The target is small ribosomal subunit protein bS20 from Thermodesulfobacteriota.

Target sequence: MAKRIKSGIKQHRQSLKRRDRNTVVKSDLKSQVKKINTVINSGDLNAAGAVLIETEAKLKKAASKGVISKKTASRKTGRLAKRVHQLSKSASAPAS

Starting nanobody, numbered sequentially along its chain: EVQLVESGGGLVQAGGSLRLSCVASGITLRNDWNAWYRQPPGNERDWVATIRDDWIDYADSVKGRFTVSRDNAKNTLYLQMNSLEPEDTATYYCWDLRNSIWGQGTLVTVSS

Structure prediction before any mutation:
Amino acid sequence: MAKRIKSGIKQHRQSLKRRDRNTVVKSDLKSQVKKINTVINSGDLNAAGAVLIETEAKLKKAASKGVISKKTASRKTGRLAKRVHQLSKSASAPAS
Amino acid sequence: EVQLVESGGGLVQAGGSLRLSCVASGITLRNDWNAWYRQPPGNERDWVATIRDDWIDYADSVKGRFTVSRDNAKNTLYLQMNSLEPEDTATYYCWDLRNSIWGQGTLVTVSS
Repeated sequence: MAKRIKSGIKQHRQSLKRRDRNTVVKSDLKSQVKKINTVINSGDLNAAGAVLIETEAKLKKAASKGVISKKTASRKTGRLAKRVHQLSKSASAPAS
Repeated sequence: EVQLVESGGGLVQAGGSLRLSCVASGITLRNDWNAWYRQPPGNERDWVATIRDDWIDYADSVKGRFTVSRDNAKNTLYLQMNSLEPEDTATYYCWDLRNSIWGQGTLVTVSS
């Protein structure tokens, strides 16, 4: 039984490579967004601040790669920054 | 290596002005969130002002009297304090979000 023809194997391998690259970027973004949301919801300002800067950088990088639109990256960044800022204002004593 | 150093505190009469400076070493303040906090004697540390590029916000108690700014070329955060009141007496700290560090503080005493 001919298991694979040359063109079929190449198409499958190329499809896996493309899927893996986009999946890695999207999975990393999803993990990062979960991380910042969890930290914001916990009220840990120091952690929220550090993760916010990291999140902004990843959103901008993903937009430059075309995985998400620049408008989406800007909107998500703005909403997260406002939430972290509001947390900093409502926290009575952010400790180091 | 990495530190924030506040200066410019001192004794001033009510109605007077002071400008505080916070010089960063080992980190870059550009594209970061920075804030001023103050700790009145015997009290907890309170938020005063926050700056990030085009985002500036102030606590209601200082709005219109204090101005935060940043000079990226000098890697320095400033707090201009005008119309000082005795209630502004506190140790003032600068804070850097990215590295989650505080300066050692500079004492401001406003006499009546």

All structures and binding effects described here are computed predictions, not measurements.

## Step 1: W33F/R98Y/S100Y

We begin with Trp33 in the binder's CDR1 loop and Arg98 and Ser100 in CDR3. Their contacts are unknown because the starting design cannot be placed reliably on the target. If we introduce W33F/R98Y/S100Y, we see tighter predicted binding and keep all three changes.

Phe33 now rests against the target's Leu52, Ala81 and His85. Tyr98 covers target Leu52 and Ile53 and hydrogen-bonds to Glu56, while Tyr100 meets target Leu45 and Asn46. Aromatic rings plausibly suit this partly hydrophobic helical surface, though no single change can take the credit.

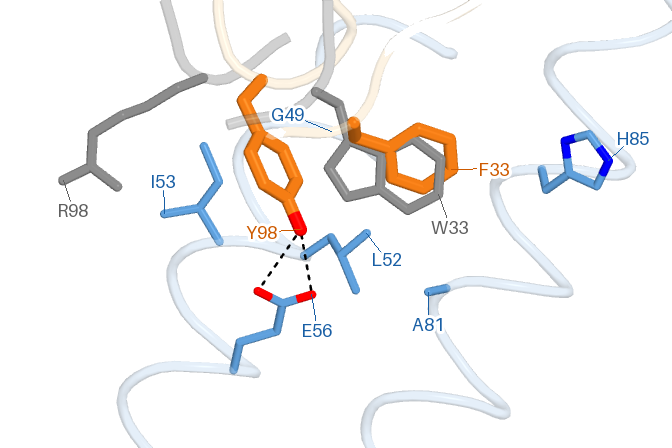
W33F and R98Y near target Leu52, Ile53, Glu56 and His85, with old side chains gray, new ones orange and target residues blue. In every panel, a dashed line is a polar contact in that particular model; a bond that most other predictions lack is treated as absent in the text.

## Step 2: D32N/W55F

Binder Asp32 has no lasting contact, while Trp55 in CDR2 lies against target Ala81, Lys82 and His85. With D32N/W55F, the binder is predicted to be tighter than the best design so far, so both changes carry forward.

Asn32 also lacks a steady partner, and Phe55 touches the same three residues. The contacts do not explain the gain.

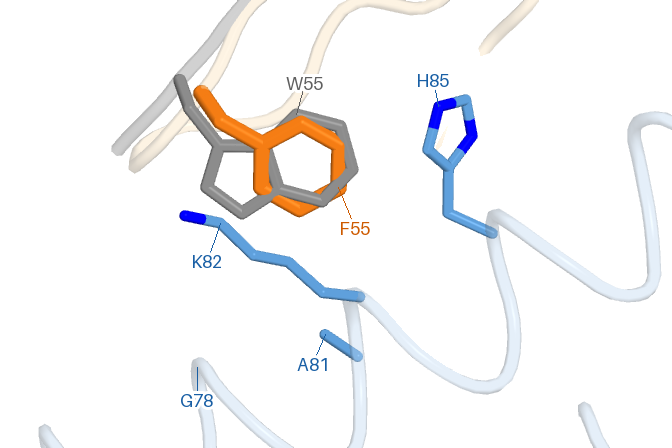
W55F beside target Ala81, Lys82 and His85.

## Step 3: T50S/R52V/W95L

Binder Thr50 touches and hydrogen-bonds to target His85. Arg52 forms a salt bridge with target Glu56 and leans on Ala81, and Trp95 contacts target Leu45 and Ser88. The T50S/R52V/W95L variant's computed affinity appears far lower than that of the best design so far, and we drop it.

Ser50 retains only the hydrogen bond, and Val52 and Leu95 have no steady partners. Binder Phe33 and Phe55 also lose some packing. The missing salt bridge and looser fit may both contribute.

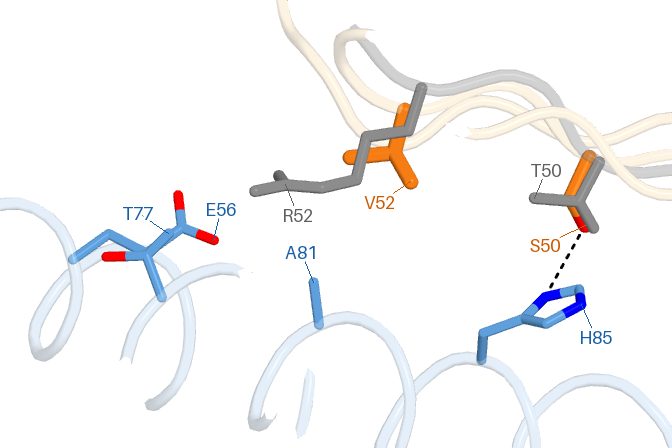
T50S and R52V near target Glu56, Ala81 and His85.

## Step 4: N34T/D53N/W95V

Of the binder's Asn34, Asp53 and Trp95, only the tryptophan consistently touches the target, at Leu45 and Ser88. When we put N34T/D53N/W95V into the binder, predicted affinity rises, and this becomes the best design so far.

None of the new residues makes a lasting contact, but binder Tyr98 gains a backbone-to-backbone hydrogen bond with target Ala50 and packing against Glu56. Binder Leu97 trades target Leu45 and Gly49 for Ser88, and Phe33 leaves target Ala81. The benefit may be indirect, through a resettling of CDR3.

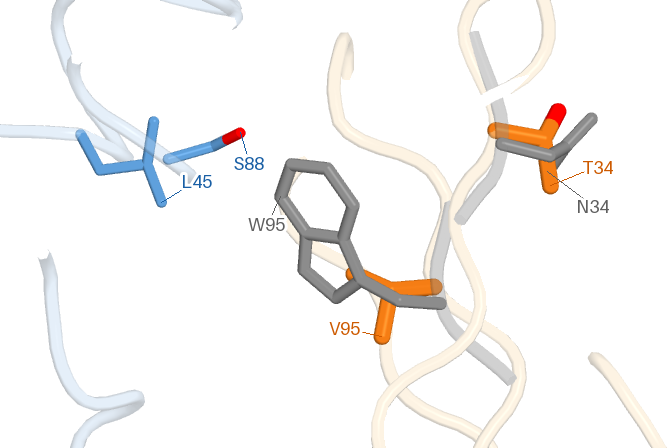
W95V and N34T with target Leu45 and Ser88.

## Step 5: D57G/Y98V/Y100V

Binder Asp57 touches and hydrogen-bonds to target His85 and forms a salt bridge with Lys89. Tyr98 engages target Ala50, Leu52, Ile53 and Glu56, and Tyr100 covers target Leu45, Asn46 and Pro94. D57G/Y98V/Y100V leaves a far weaker predicted binder and is discarded.

No reliable bound arrangement emerges. Removing a charge pair and two broad rings together probably strips away too much interface.

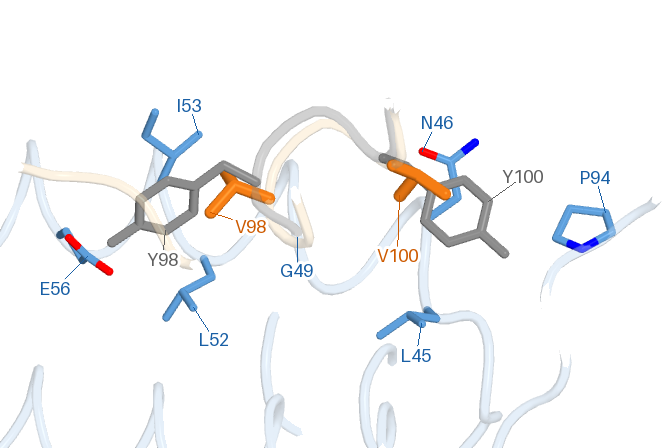
Y98V and Y100V overlaid on the earlier pose, near target Leu45, Leu52, Ile53 and Glu56.

## Step 6: R52S/Y98L/Y100R

Here the same two binder tyrosines change along with Arg52, the partner of target Glu56 and Ala81. If we introduce R52S/Y98L/Y100R, we see much looser modelled binding, so we keep none of it.

Ser52 only grazes target Ala81, Leu98 sits on target Gly49, and Arg100 brushes target Leu45 and Ala91. Target Glu56 loses both polar partners and now lies near the binder's Asp54, a likely source of repulsion. Hydrogen bonds to target His85 and Ser88 also disappear.

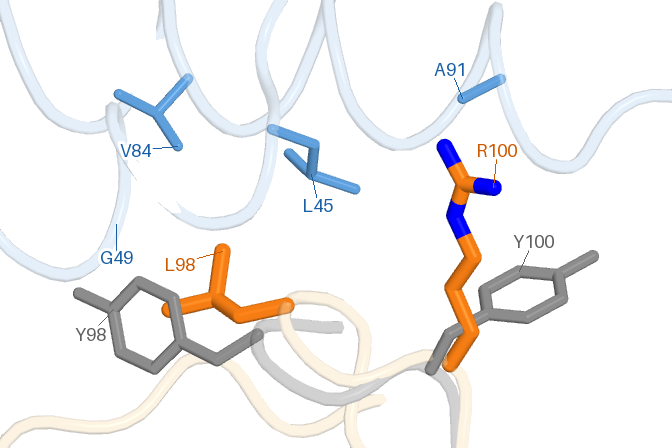
Y98L and Y100R near target Leu45, Gly49 and Ala91, with the old binder overlaid on the new pose.

## Step 7: F55S

The binder's Phe55, which lies across target Ala81, Lys82 and His85, becomes serine. The prediction for F55S is a far looser binder than the best design so far, so phenylalanine stays.

The variant cannot be placed with confidence. This lone change suggests that the ring supplies important nonpolar packing, which a small polar side chain cannot replace.

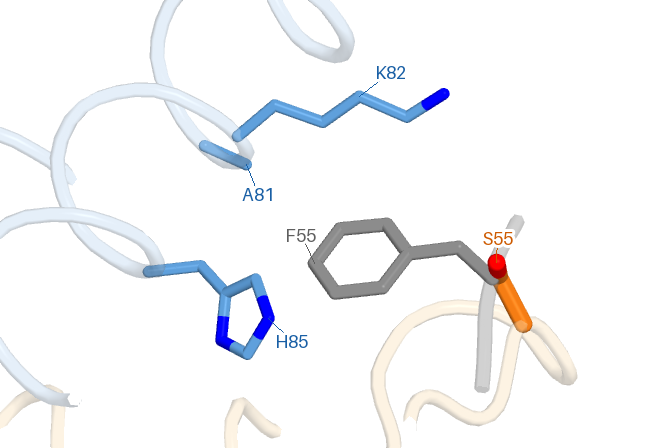
F55S overlaid on the earlier pose beside target Ala81, Lys82 and His85.

## Step 8: R52I/F55W

Binder Arg52 pairs with target Glu56 and shares target Ala81 with Phe55. The R52I/F55W variant's modelled affinity appears far below that of the best design so far, and we set it aside.

There is no dependable complex to inspect. Isoleucine cannot form the salt bridge, and tryptophan undoes part of step 2, so either could contribute.

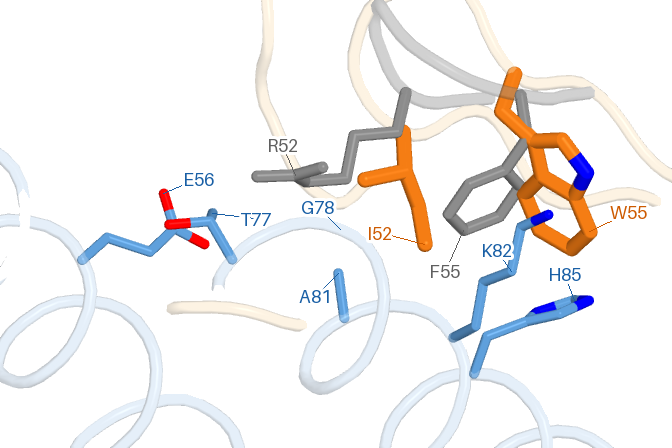
F55W and R52I overlaid on the earlier pose near target Glu56, Ala81, Lys82 and His85.

## Step 9: L97N/Y100S

In the binder's CDR3, Leu97 touches target Ser88, and Tyr100 spans target Leu45, Asn46 and Pro94. When we put in L97N/Y100S, predicted affinity falls sharply, and both changes are dropped.

The binder finds no convincing position. Smaller or more polar side chains presumably give this loop too little surface to bury.

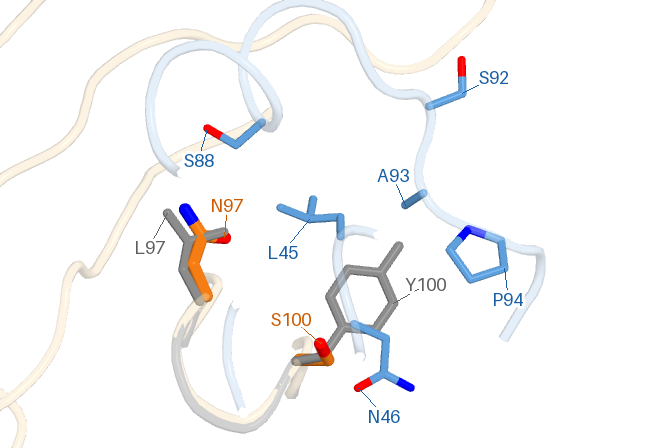
Y100S and L97N overlaid on the earlier pose near target Leu45, Asn46, Ser88 and Pro94.

## Step 10: T50I

Binder Thr50 sits against target His85 and hydrogen-bonds to it. T50I leaves a much weaker binder in the prediction, so we retain threonine.

The new contacts cannot be read reliably. Isoleucine branches like threonine but is larger and has no hydroxyl, which suggests a lost hydrogen bond, crowding or both.

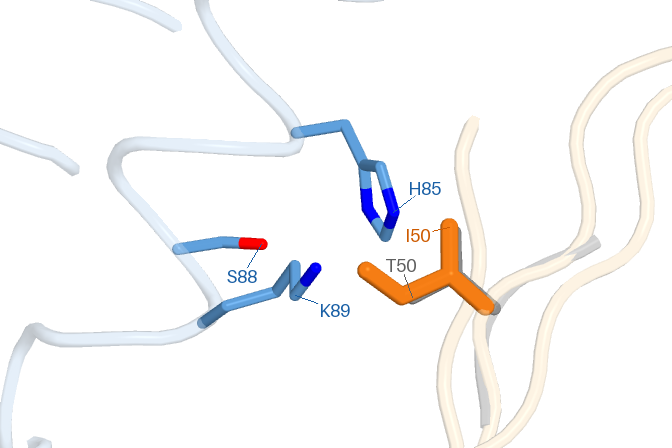
T50I overlaid on the earlier pose beside target His85, Ser88 and Lys89.

## Step 11: L97V

The binder's Leu97, resting on target Ser88, is shortened to valine. If we introduce L97V, we see looser predicted binding, and leucine stays.

Val97 only skims target Gly49 and Val84, although binder Phe33 regains target Ala81. Both side chains are hydrophobic, so leucine's reach or shape probably matters.

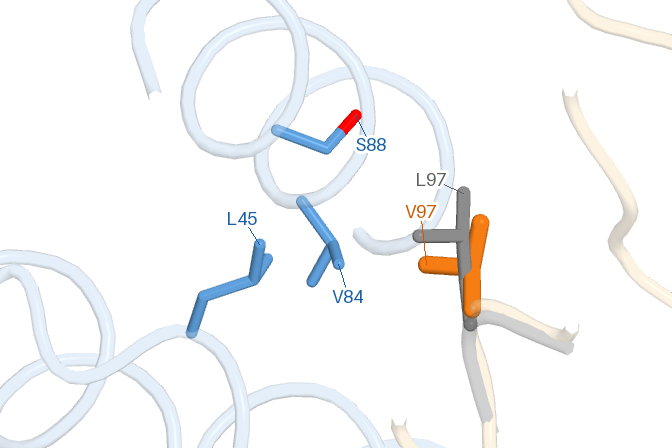
L97V near target Leu45, Val84 and Ser88.

## Step 12: D54N/Y98P

Binder Asp54 lightly touches target Gly78. Tyr98 covers target Leu52, Ile53 and Glu56, with hydrogen bonds to Glu56 and the Ala50 backbone. D54N/Y98P is expected to bind far more loosely than the best design so far and is not kept.

No trustworthy pose results. Proline lacks both the aromatic ring and a backbone NH, making it a plausible cause, but its effect is not separated from that of D54N.

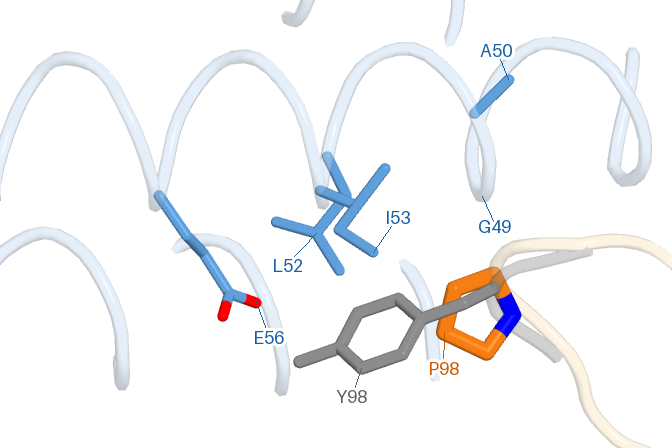
Y98P overlaid on the earlier pose near target Ala50, Leu52, Ile53 and Glu56.

## Step 13: R30K

Arg30 in the binder's CDR1 has no persistent contact with the target. The R30K variant's predicted affinity appears higher than that of the best design so far, and we carry it forward.

Lys30 preserves the positive charge and likewise has no steady partner, so the contacts offer no explanation.

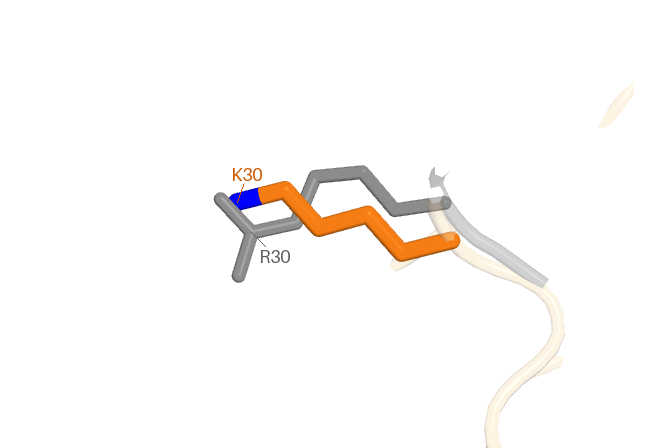
R30K, with no target residue close enough to draw.

## Step 14: D54Y/F55W/L97D

Binder Asp54 brushes target Gly78, Phe55 covers target Ala81, Lys82 and His85, and Leu97 meets target Ser88. When we put in D54Y/F55W/L97D, computed affinity falls steeply, and we discard the set.

The binder's placement becomes uncertain. Two adjacent bulky rings may crowd CDR2, and burying a charge in place of leucine could be costly.

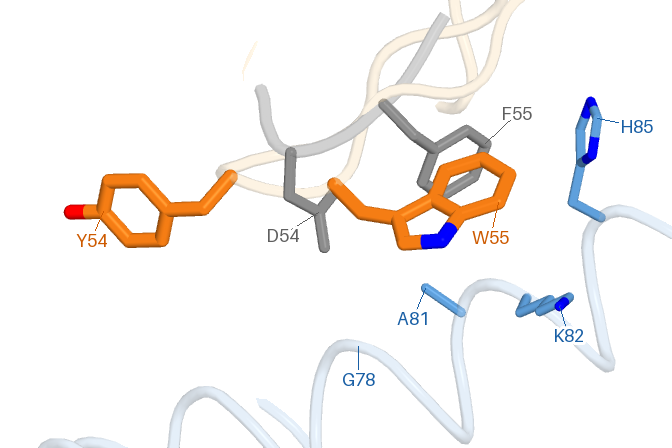
F55W and D54Y near target Gly78, Ala81, Lys82 and His85.

## Step 15: N53D/F55W/Y100G

Binder Asn53 has no steady partner, whereas Phe55 rests on target Ala81, Lys82 and His85, and Tyr100 on target Leu45, Asn46 and Pro94. N53D/F55W/Y100G leaves a far weaker modelled binder and is dropped.

Trp55 reaches only target Lys82, and Asp53 and Gly100 make no lasting contact. Binder Arg45 and Trp102 lose target Ala93, and Asp57 loses its packing against target His85. Thinner contact across several patches probably accounts for the decline.

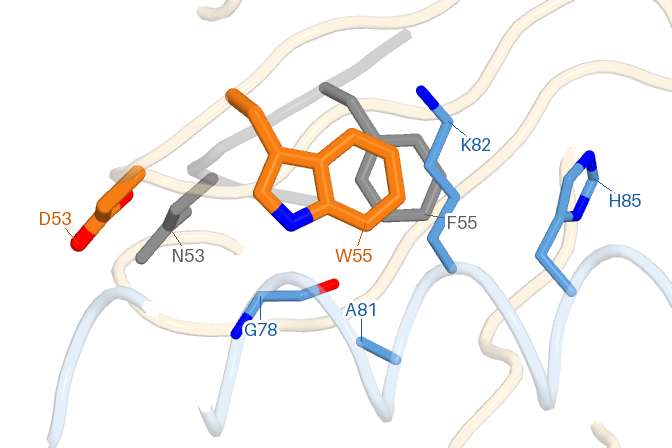
F55W and N53D near target Ala81, Lys82 and His85.

## Step 16: T50G/L97I

Binder Thr50 hydrogen-bonds to target His85, and Leu97 lies against target Ser88. If we introduce T50G/L97I, we see much looser computed binding and keep neither change.

Gly50 scarcely reaches target His85, while Ile97 shifts to target Leu45. Losing threonine's hydroxyl and snug fit would agree with step 10, though the altered branching at position 97 may also hurt.

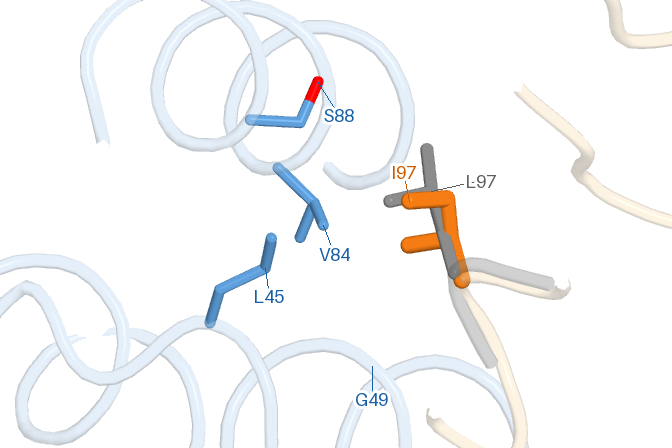
L97I near target Leu45, Gly49, Val84 and Ser88.

## Step 17: F33Y/F55W/Y100N

Binder Phe33 nestles among target Leu52, Val84 and His85. Phe55 also touches that histidine, and Tyr100 covers the patch around target Leu45. For F33Y/F55W/Y100N, the prediction is far looser binding than the best design so far, which stays unchanged.

No credible complex forms in the model. Tyr33's added hydroxyl may fit poorly among nonpolar neighbors, but the other two changes could equally be responsible.

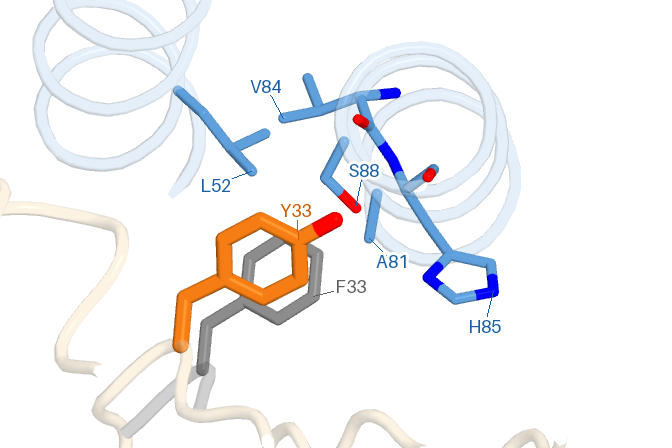
F33Y among target Leu52, Ala81, Val84 and His85.

## Step 18: R52G/D57S/L97P

Binder Arg52 and Asp57 form salt bridges with target Glu56 and Lys89 respectively, and Leu97 touches target Ser88. The R52G/D57S/L97P variant's predicted affinity appears far lower than that of the best design so far, and we leave it behind.

Its bound position is unresolved. Neither salt bridge can survive these changes, and proline may also distort CDR3.

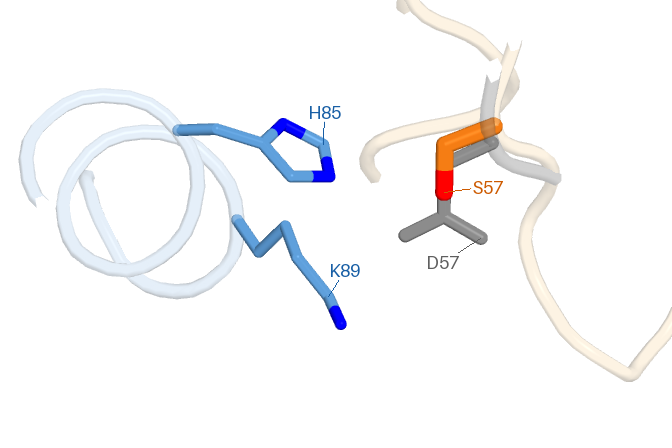
D57S overlaid on the earlier pose beside target His85 and Lys89.

## The resulting design

The best design overall comes from step 13 and carries R30K/D32N/W33F/N34T/D53N/W55F/W95V/R98Y/S100Y. It is predicted to bind far better than the start, with moderate confidence in the modelled interface.

Final sequence: EVQLVESGGGLVQAGGSLRLSCVASGITLKNNFTAWYRQPPGNERDWVATIRNDFIDYADSVKGRFTVSRDNAKNTLYLQMNSLEPEDTATYYCVDLYNYIWGQGTLVTVSS

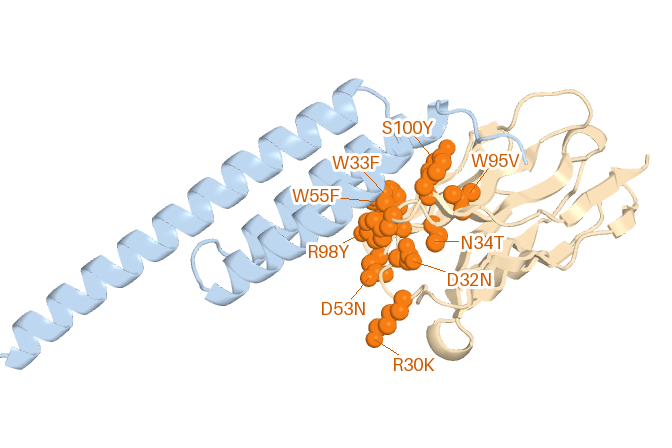
The final complex, with the target pale blue, the binder pale orange and side chains that differ from the start as orange spheres.

## What this target wants

The predictions favor aromatic binder residues against the target's helices: Phe33 on Leu52, Val84 and His85; Phe55 on Ala81, Lys82 and His85; Tyr98 on Leu52 and Ile53; and Tyr100 on Leu45 and Asn46. At binder position 97, leucine is preferred to the shorter valine.

They also favor matched polar partners. Binder Arg52 and Tyr98 engage target Glu56, Thr50 offers a compact hydroxyl-bearing side chain to target His85, and Asp57 links to target His85 and Lys89. The framework's Tyr37, Arg45, Trp47 and Trp102 add contacts near the target's C-terminus, though none is varied here.

The predictions argue against serine at binder position 55 and isoleucine at 50. With less certainty, since these changes come in groups, they also disfavor replacing the CDR3 tyrosines, removing salt bridges, putting proline in CDR3 or restoring Trp55. Once the interface is established, predicted gains come from variants that preserve its core and mostly alter residues with no steady target contact.